Reading a minibinder's interface with a fungal TNT domain

The binder covers a surface of strands and loops on a TNT domain-containing protein from Eurotiales, where prolines, small residues and exposed backbone lie among hydrophobic side chains. It starts as a 91-residue minibinder that presents a sheet of strands to this surface.

Target sequence: MYARFGTICPKQFLEKWAPGPSDAWYTYPPASGFVVDTENQPILGNATLPVGAKVDRFGSEYGSFLAPLGAPYIQRALPPANLNSAPGADYPYNYHVYQVTKEFVVGMGPIAPWFEQPGAGTQYVTYSKVIDLINGGFLRRLTEDEYDERPEYSDNYTPGPGSPQ

Starting binder: DDLFDLLDFDNSKFVEIRETIYKFGGNVIIITEHGFETEKGELYVLITLYDEKLERVNVHIFTPDRKEVVFSFAVPAKDFKDELKEALDKL

Here is the predicted structure of the unmutated complex.
């Protein structure tokens, strides 16, 4: 159920969400896109991603946001530009899949509606750029034959054995 | 609490904090925040339902101080009752 501009025409979308002359200046959500509490603070908590967990991202590796593998695109509340790959890049729709190779902590919480998309999915905010996590040995890039292209979506999180987390 | 009624779940052990409804572009998103009492404190439970057709429900359960995630899951609405009960029984 993807509509690049939601239920409004492209001109209206750009006037609302990208008031400058290009999409490089989108009006991004407050609180890093997390749902906020009654004091307007982001609702997120620390979670440790275990070795073997698979995550994905629509966007460059210089970003800091990941999702559980297979989360529906409309639940991520992303701007249209996140689907644009760099010229000559090997990643259609700027889509990347990673596997956790050394556990690390993320901020985990629900995504607020934005960019004419419902959100309502789960996002992980990393405390280092994705590329730095790869270079540090925390994530590795997966190829298409290393994951199910249509996985049963699940963002189940359970702390590791003996962890109070 | 309209979300628990939609999901046919007995919320008698929950204390409602807030219900937020987003309506735009023909979409309805219901987000509820509840306290859930345990012997170790009141857990903070956030439930998000997208679309009244009950397609998917996302649940995030946090420690009382909200610094740590205890459990998180996303299930079809028809599985919500059993999945939430199972998660809470592990507390």
């Amino acid at each position: 159920m993807y509509a690049r501009f939601g239920t409004i025409c492209p001109k209206q979308f750009l006037e609302k969400w990208a008031p400058g002359p290009s999409d490089a200046w989108y009006t991004y959500p407050p609180a890093s896109g997390f749902v906020v509490d009654t004091e307007n603070q982001p609702i997120l908590g620390n979670a440790t991603l275990p070795v073997g967990a698979k995550v994905d991202r629509f966007g460059s590796e210089y970003g800091s946001f990941l999702a559980p593998l297979g989360a529906p695109y409309i639940q991520r509340a992303l701007p249209p530009a996140n689907l644009n790959s760099a010229p000559g890049a090997d990643y259609p729709y700027n889509y990347h899949v990673y596997q956790v190779t050394k556990e690390f902590v993320v901020g985990m919480g629900p995504i607020a509606p934005w960019f004419e998309q419902p959100g309502a999915g789960t996002q992980y905010v990393t405390y280092s750029k994705v590329i730095d996590l790869i270079n540090g040995g925390f994530l590795r890039r997966l190829t298409e034959d290393e994951y199910d292209e249509r996985p049963e979506y699940s963002d189940n999180y359970t702390p590791g054995p003996g962890s109070p987390q | 609490d309209d979300l628990f009624d939609l999901l046919d779940f007995d919320n008698s052990k929950f204390v409602e904090i807030r219900e937020t409804i987003y309506k735009f572009g023909g979409n309805v998103i219901i987000i509820t925040e509840h306290g859930f009492e345990t012997e170790k404190g009141e857990l903070y439970v956030l439930i998000t339902l997208y679309d009244e057709k009950l397609e998917r429900v996302n649940v995030h359960i946090f420690t009382p101080d909200r610094k740590e995630v205890v459990f998180s899951f996303a299930v079809p609405a028809k599985d919500f009752k059993d999945e939430l009960k199972e998660a809470l029984d592990k507390l």

Every structure and every verdict on binding here comes from computation, with no experimental measurement behind it. Each mutant is made from the running best and compared with it. Residues belong to the binder unless marked as the target's.

1. What does E68L/S72D do to the starting design? It is predicted to be deleterious. The loop leucine now rests on target N46, but strand position 72 loses its backbone hydrogen bond to target Y157, and neighbouring contacts with that stretch go too. Aspartate may be a poor partner for the hydrophobic target M108 beside it.

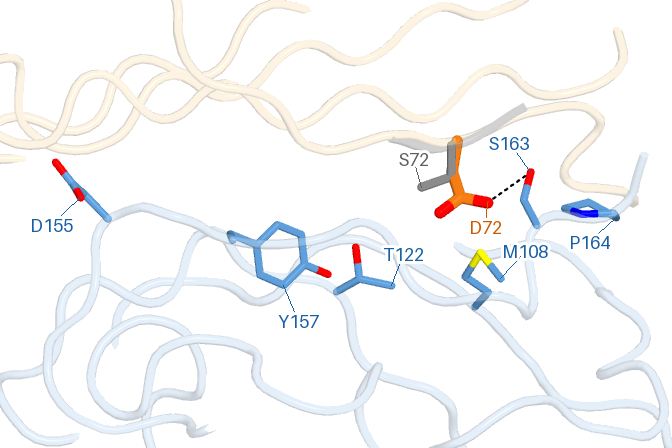
S72D near target M108, T122 and Y157, with the old side chain gray, the new one orange and target residues blue, as in all the close-ups. Each close-up shows one of several predicted models, with close polar atoms joined by dashes; some don't hold up in repeat predictions, and the text doesn't count them.

2. How does H60F/A74M fare? The pair is predicted to be beneficial and becomes the running best. In the fourth strand, H60 lay on target G109 and P110 and hydrogen-bonded to target T122. Phenylalanine gives up that bond but covers all of these plus target M108, plausibly a better match for a largely nonpolar patch. Position 74 trades target Y153 and D155 for target Q75, and the binder shifts, so credit cannot be divided.

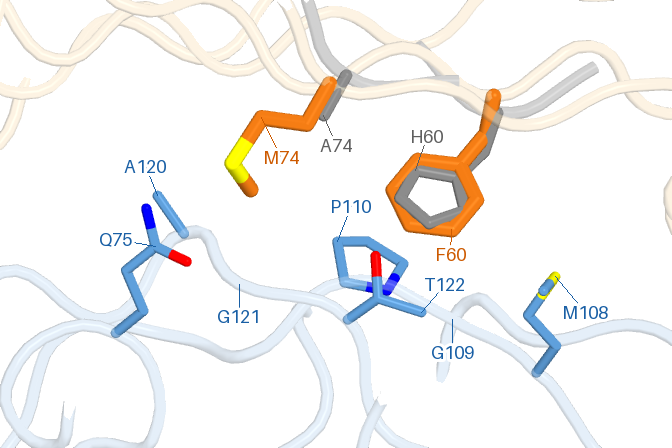
H60F and A74M with target Q75, M108, G109, P110 and T122.

3. What about K67T/M74H? The prediction is deleterious. Loop position 67 keeps its hydrogen bond to target N46, which needs only backbone atoms. Histidine at 74 leaves target Q75 for target Y157, and the binder moves, taking L49 off target P110 and A120. That rearrangement may be the cost.

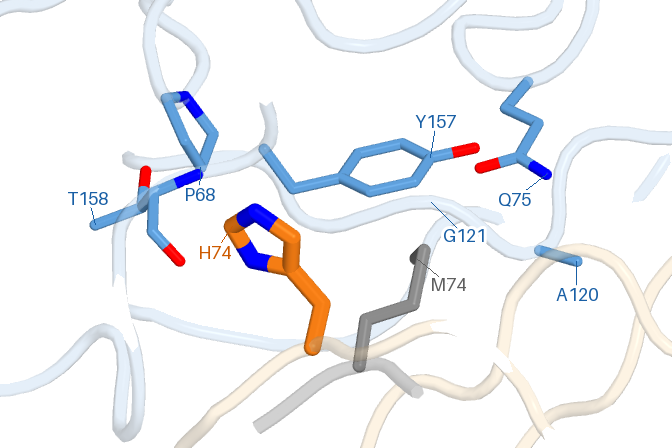
M74H with target P68, Q75 and Y157.

4. Where does F62H/V69A/M74E lead? This mutant is predicted to be strongly deleterious. F62 spanned target I43, L44 and G45, whereas the more polar histidine reaches only the first. A69 retains valine's contacts, while E74 hardly meets target Q75. Lost hydrophobic cover is a likely contributor, though the whole binder also shifts.

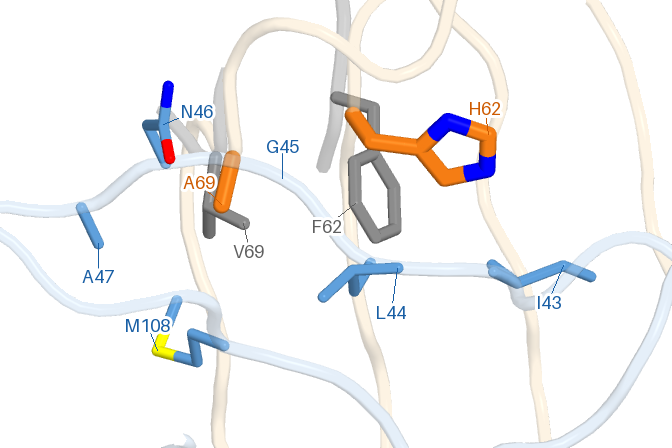
V69A and F62H along target I43 to A47 and M108.

5. What comes of R18L/S72W? Together they are predicted to be neutral, so the running best stands. In the first strand, leucine keeps arginine's contact with target T38 but loses target D37 and the hydrogen bond to target V36. Tryptophan, where serine only grazed target M108, lies against target P68, M108 and T122 and hydrogen-bonds to the last. Gain and loss may cancel.

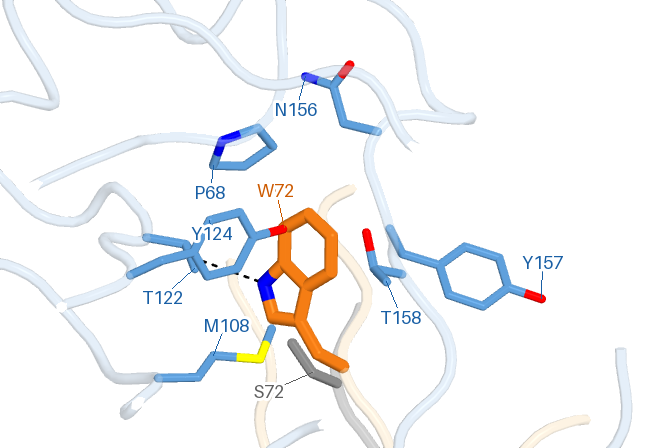
S72W among target P68, M108, T122 and Y124.

6. How about R56A/K67E? Neutral is again the prediction. Position 56 only brushes target Q75 with either side chain, and the backbone bond from 67 to target N46 survives the charge reversal. Neither positive charge seems to matter much.

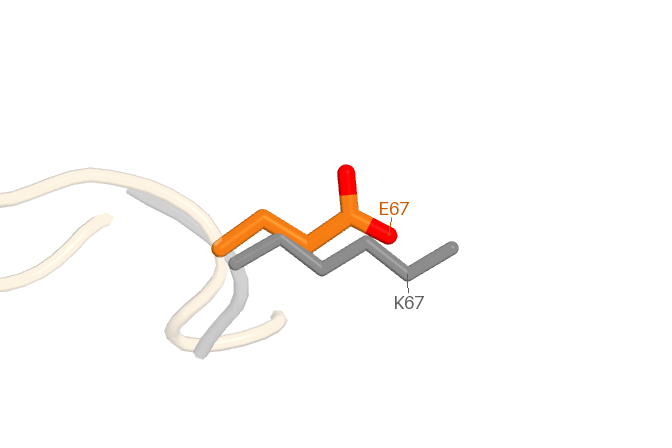
K67E, with no target residue near enough to draw.

7. What happens with F24N/I29W/M74W? The trio is predicted to be severely deleterious. Asparagine abandons the contact F24 made with target P113, and W29 holds target P118 but also loses target P113. W74 adds target Y153 as the binder shifts, but that apparently cannot make up for uncovering the proline.

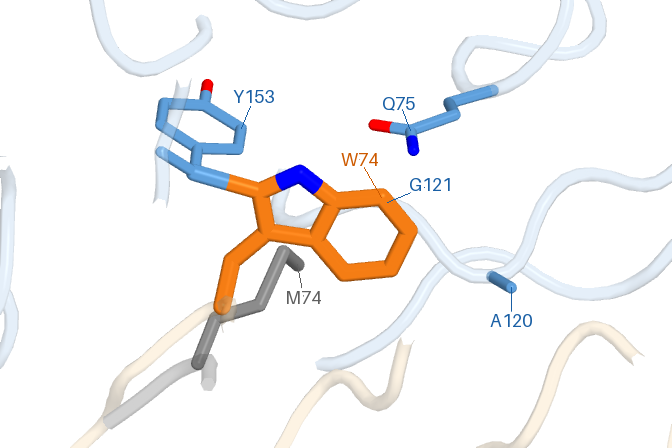
M74W with target Q75, A120, G121 and Y153.

8. What is the effect of I29M/F60W? It is predicted to be strongly deleterious, and no reliable bound arrangement emerges. I29 sat on target P113 and P118, and F60 on the patch around target G109. Tryptophan may be too large there, but without trustworthy new contacts that remains a guess.

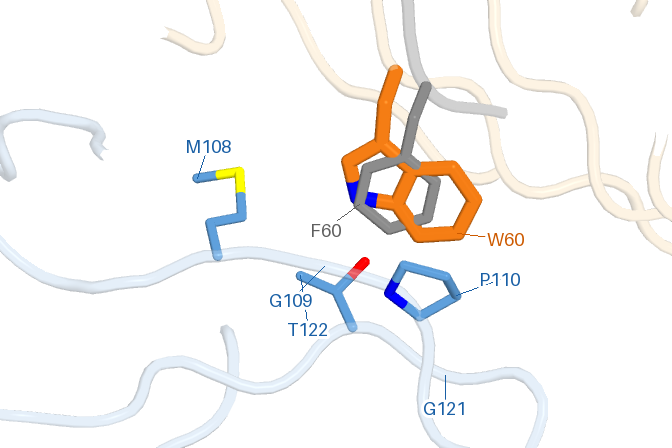
F60W with target M108, G109, P110 and T122.

9. How does F24M/F62D compare? This pair is predicted to be deleterious. Methionine extends from target P113 to target W17, W114, E116 and Q117, but D62 makes no lasting contact, and the binder shifts. A carboxylate is presumably ill suited to the stretch around target I43 that phenylalanine covered.

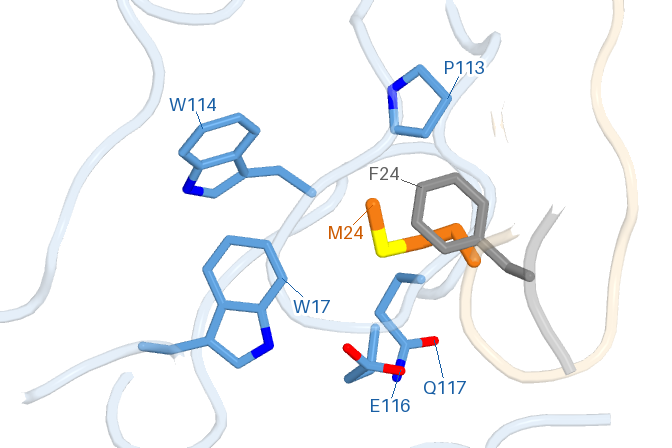
F24M with target W17, P113, W114, E116 and Q117.

10. What follows from F24T/N27H/S72H? The combination is predicted to be beneficial and takes over as the running best. Threonine keeps target P113 and adds target P118, which H27 also rests against where asparagine barely reached. H72 lies on target M108 and hydrogen-bonds to target T122, a job suited to a ring with polar nitrogens. Any of these may help, and the gain comes despite M74 leaving target Q75.

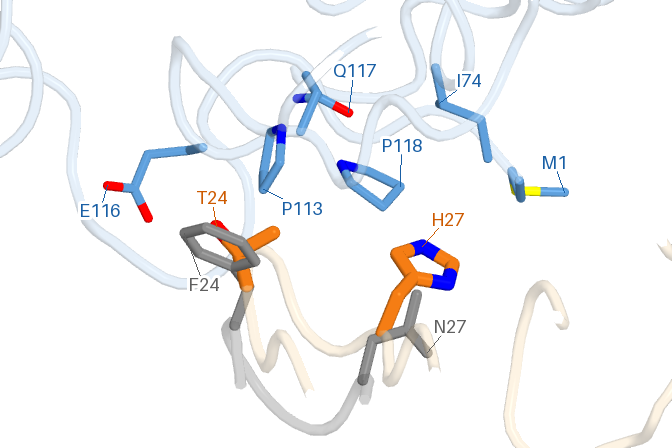
F24T and N27H with target P113, E116, Q117 and P118.

11. Does Y22F/N58V change anything? It is predicted to be neutral. Phenylalanine meets target P113 as tyrosine did, so the hydroxyl looks dispensable. In the fourth strand, valine forfeits the hydrogen bonds N58 made to target A120 and T122, and the contacts do not explain why this costs so little.

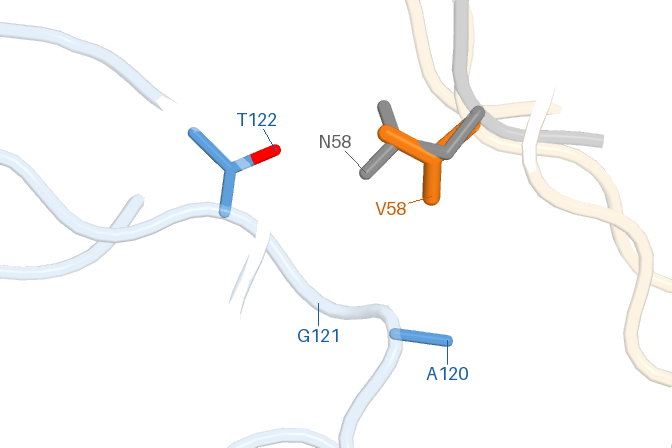
N58V beside target A120, G121 and T122.

12. And R18K/Y22N? Here the predicted effect is deleterious. Lysine keeps the charge and touches target T38, yet loses target D37 and the backbone of target V36. N22 still reaches target P113, with a smaller, more polar surface. Since leucine shed the same contacts at 18 in a neutral mutant, suspicion falls on asparagine, although W72 may have compensated there.

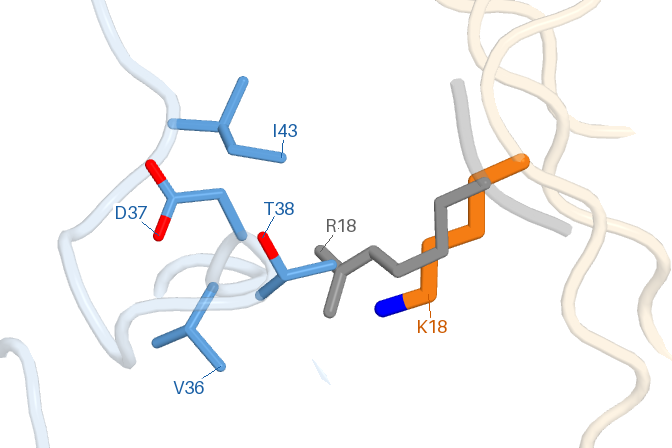
R18K with target V36, D37, T38 and I43.

13. What does Y22L/V69A bring? The outcome is predicted to be neutral. Leucine stays on target P113, suggesting that a nonpolar side chain suffices. A69 loses target M108 but keeps target G45 and the backbone bond to target N46. This tolerance hints that the fourth mutant suffered mainly from its other substitutions.

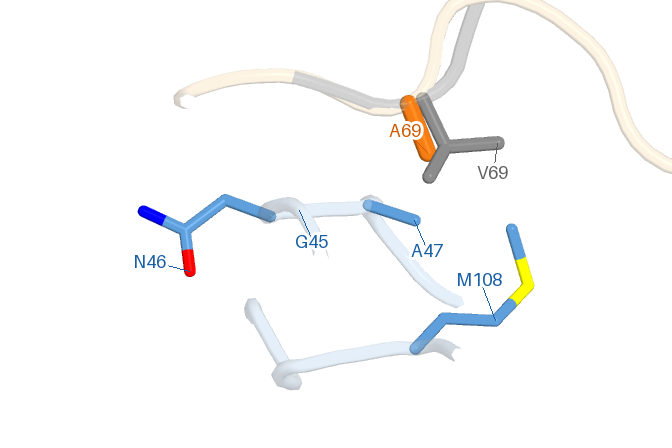
V69A with target G45, N46, A47 and M108.

14. How does R18W/T20R turn out? It is predicted to be beneficial, and both substitutions are carried forward. Tryptophan lies across target T38 and I43. Arginine, further along the strand where threonine had no stable contact, takes over the hydrogen bond to the target V36 backbone and adds that of target D37. The pair seems to add nonpolar cover while preserving a polar anchor. T24 and G25 also gain hydrogen bonds to the backbone of target Q117 and E116, respectively.

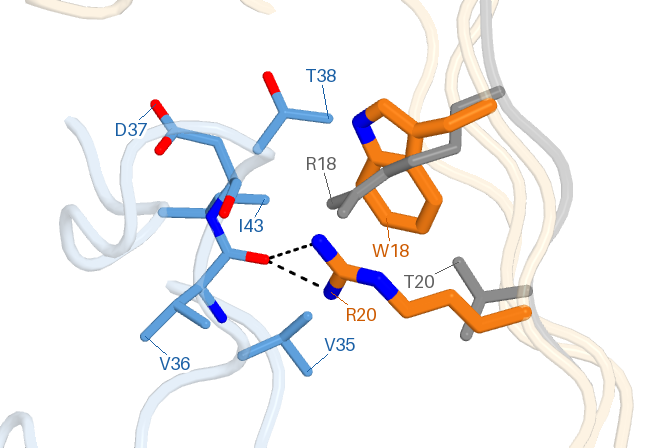
R18W and T20R with target V36, D37, T38 and I43.

15. What of T24I/H27K/L54I? These are predicted to be deleterious. Isoleucine touches more of the target loop from P113 to P118, but lacks the hydroxyl to replace threonine's bond to target Q117. K27 stays on target P118, while loop residue I54 loses leucine's contact with target M1. Broader contact at 24 apparently does not offset the losses.

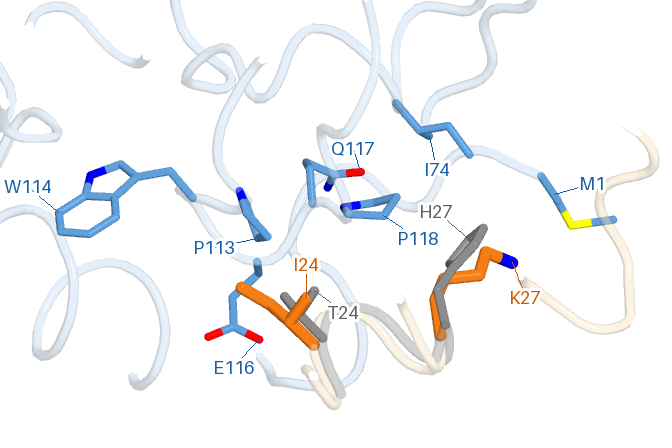
T24I and H27K with target P113, W114, Q117 and P118.

16. Where does Y22W/F60Q/H72Y leave the design? The mutant is predicted to be deleterious. W22 adds target V35 and A112, and Y72 spreads to target P68, N156 and Y157. The hydrogen bond to target T122 passes from 72 to Q60, which replaces a nonpolar ring with an amide. The binder shifts and loses hydrogen bonds from R20, T24 and G25, which may outweigh the added surface.

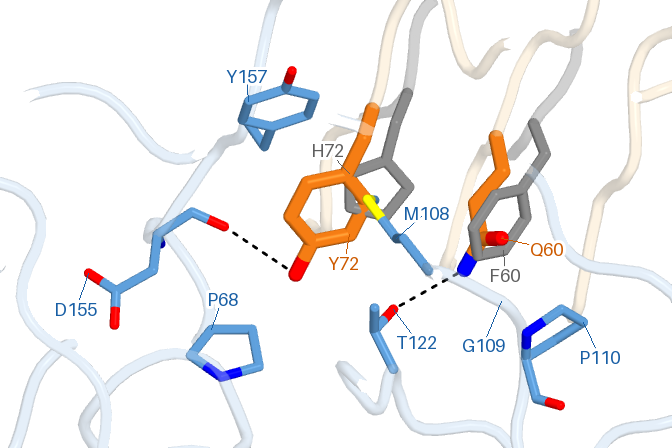
H72Y and F60Q with target P68, M108, P110, T122 and Y157.

The overall best is the fourteenth mutant, carrying R18W/T20R/F24T/N27H/H60F/S72H/A74M. It is predicted to bind far better than the start, with a confidently modelled interface.

Final binder: DDLFDLLDFDNSKFVEIWERIYKTGGHVIIITEHGFETEKGELYVLITLYDEKLERVNVFIFTPDRKEVVFHFMVPAKDFKDELKEALDKL

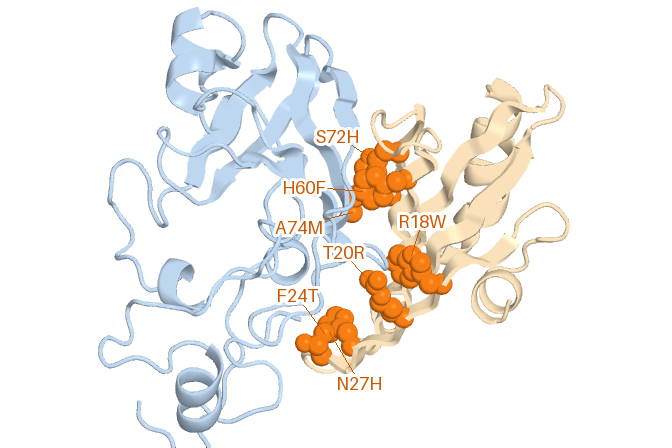
The final complex, with the target pale blue, the binder pale orange and side chains that differ from the start as orange spheres.

So what does this target want? Since substitutions always came in groups, the preferences are inferences. The predictions favor nonpolar cover: phenylalanine at 60 over target M108 to P110, phenylalanine at 62 over target I43 to G45, and tryptophan at 18 on target T38 and I43. The target's prolines are met by L49 at P110, tyrosine, phenylalanine or leucine at 22 on P113, and H27 and I29 at P118.

They also favor well-placed hydrogen bonds: arginine at 20 to the backbone of target V36 and D37, threonine at 24 to that of target Q117, and histidine at 72 to target T122. R66 supplies a salt bridge to target D37, while 67 and 69 bind target N46 through their backbones and tolerate some side-chain change. The predictions argue against polar or charged replacements at 62, tryptophan or glutamine at 60, asparagine at 22, and extra bulk that comes at the expense of these hydrogen bonds.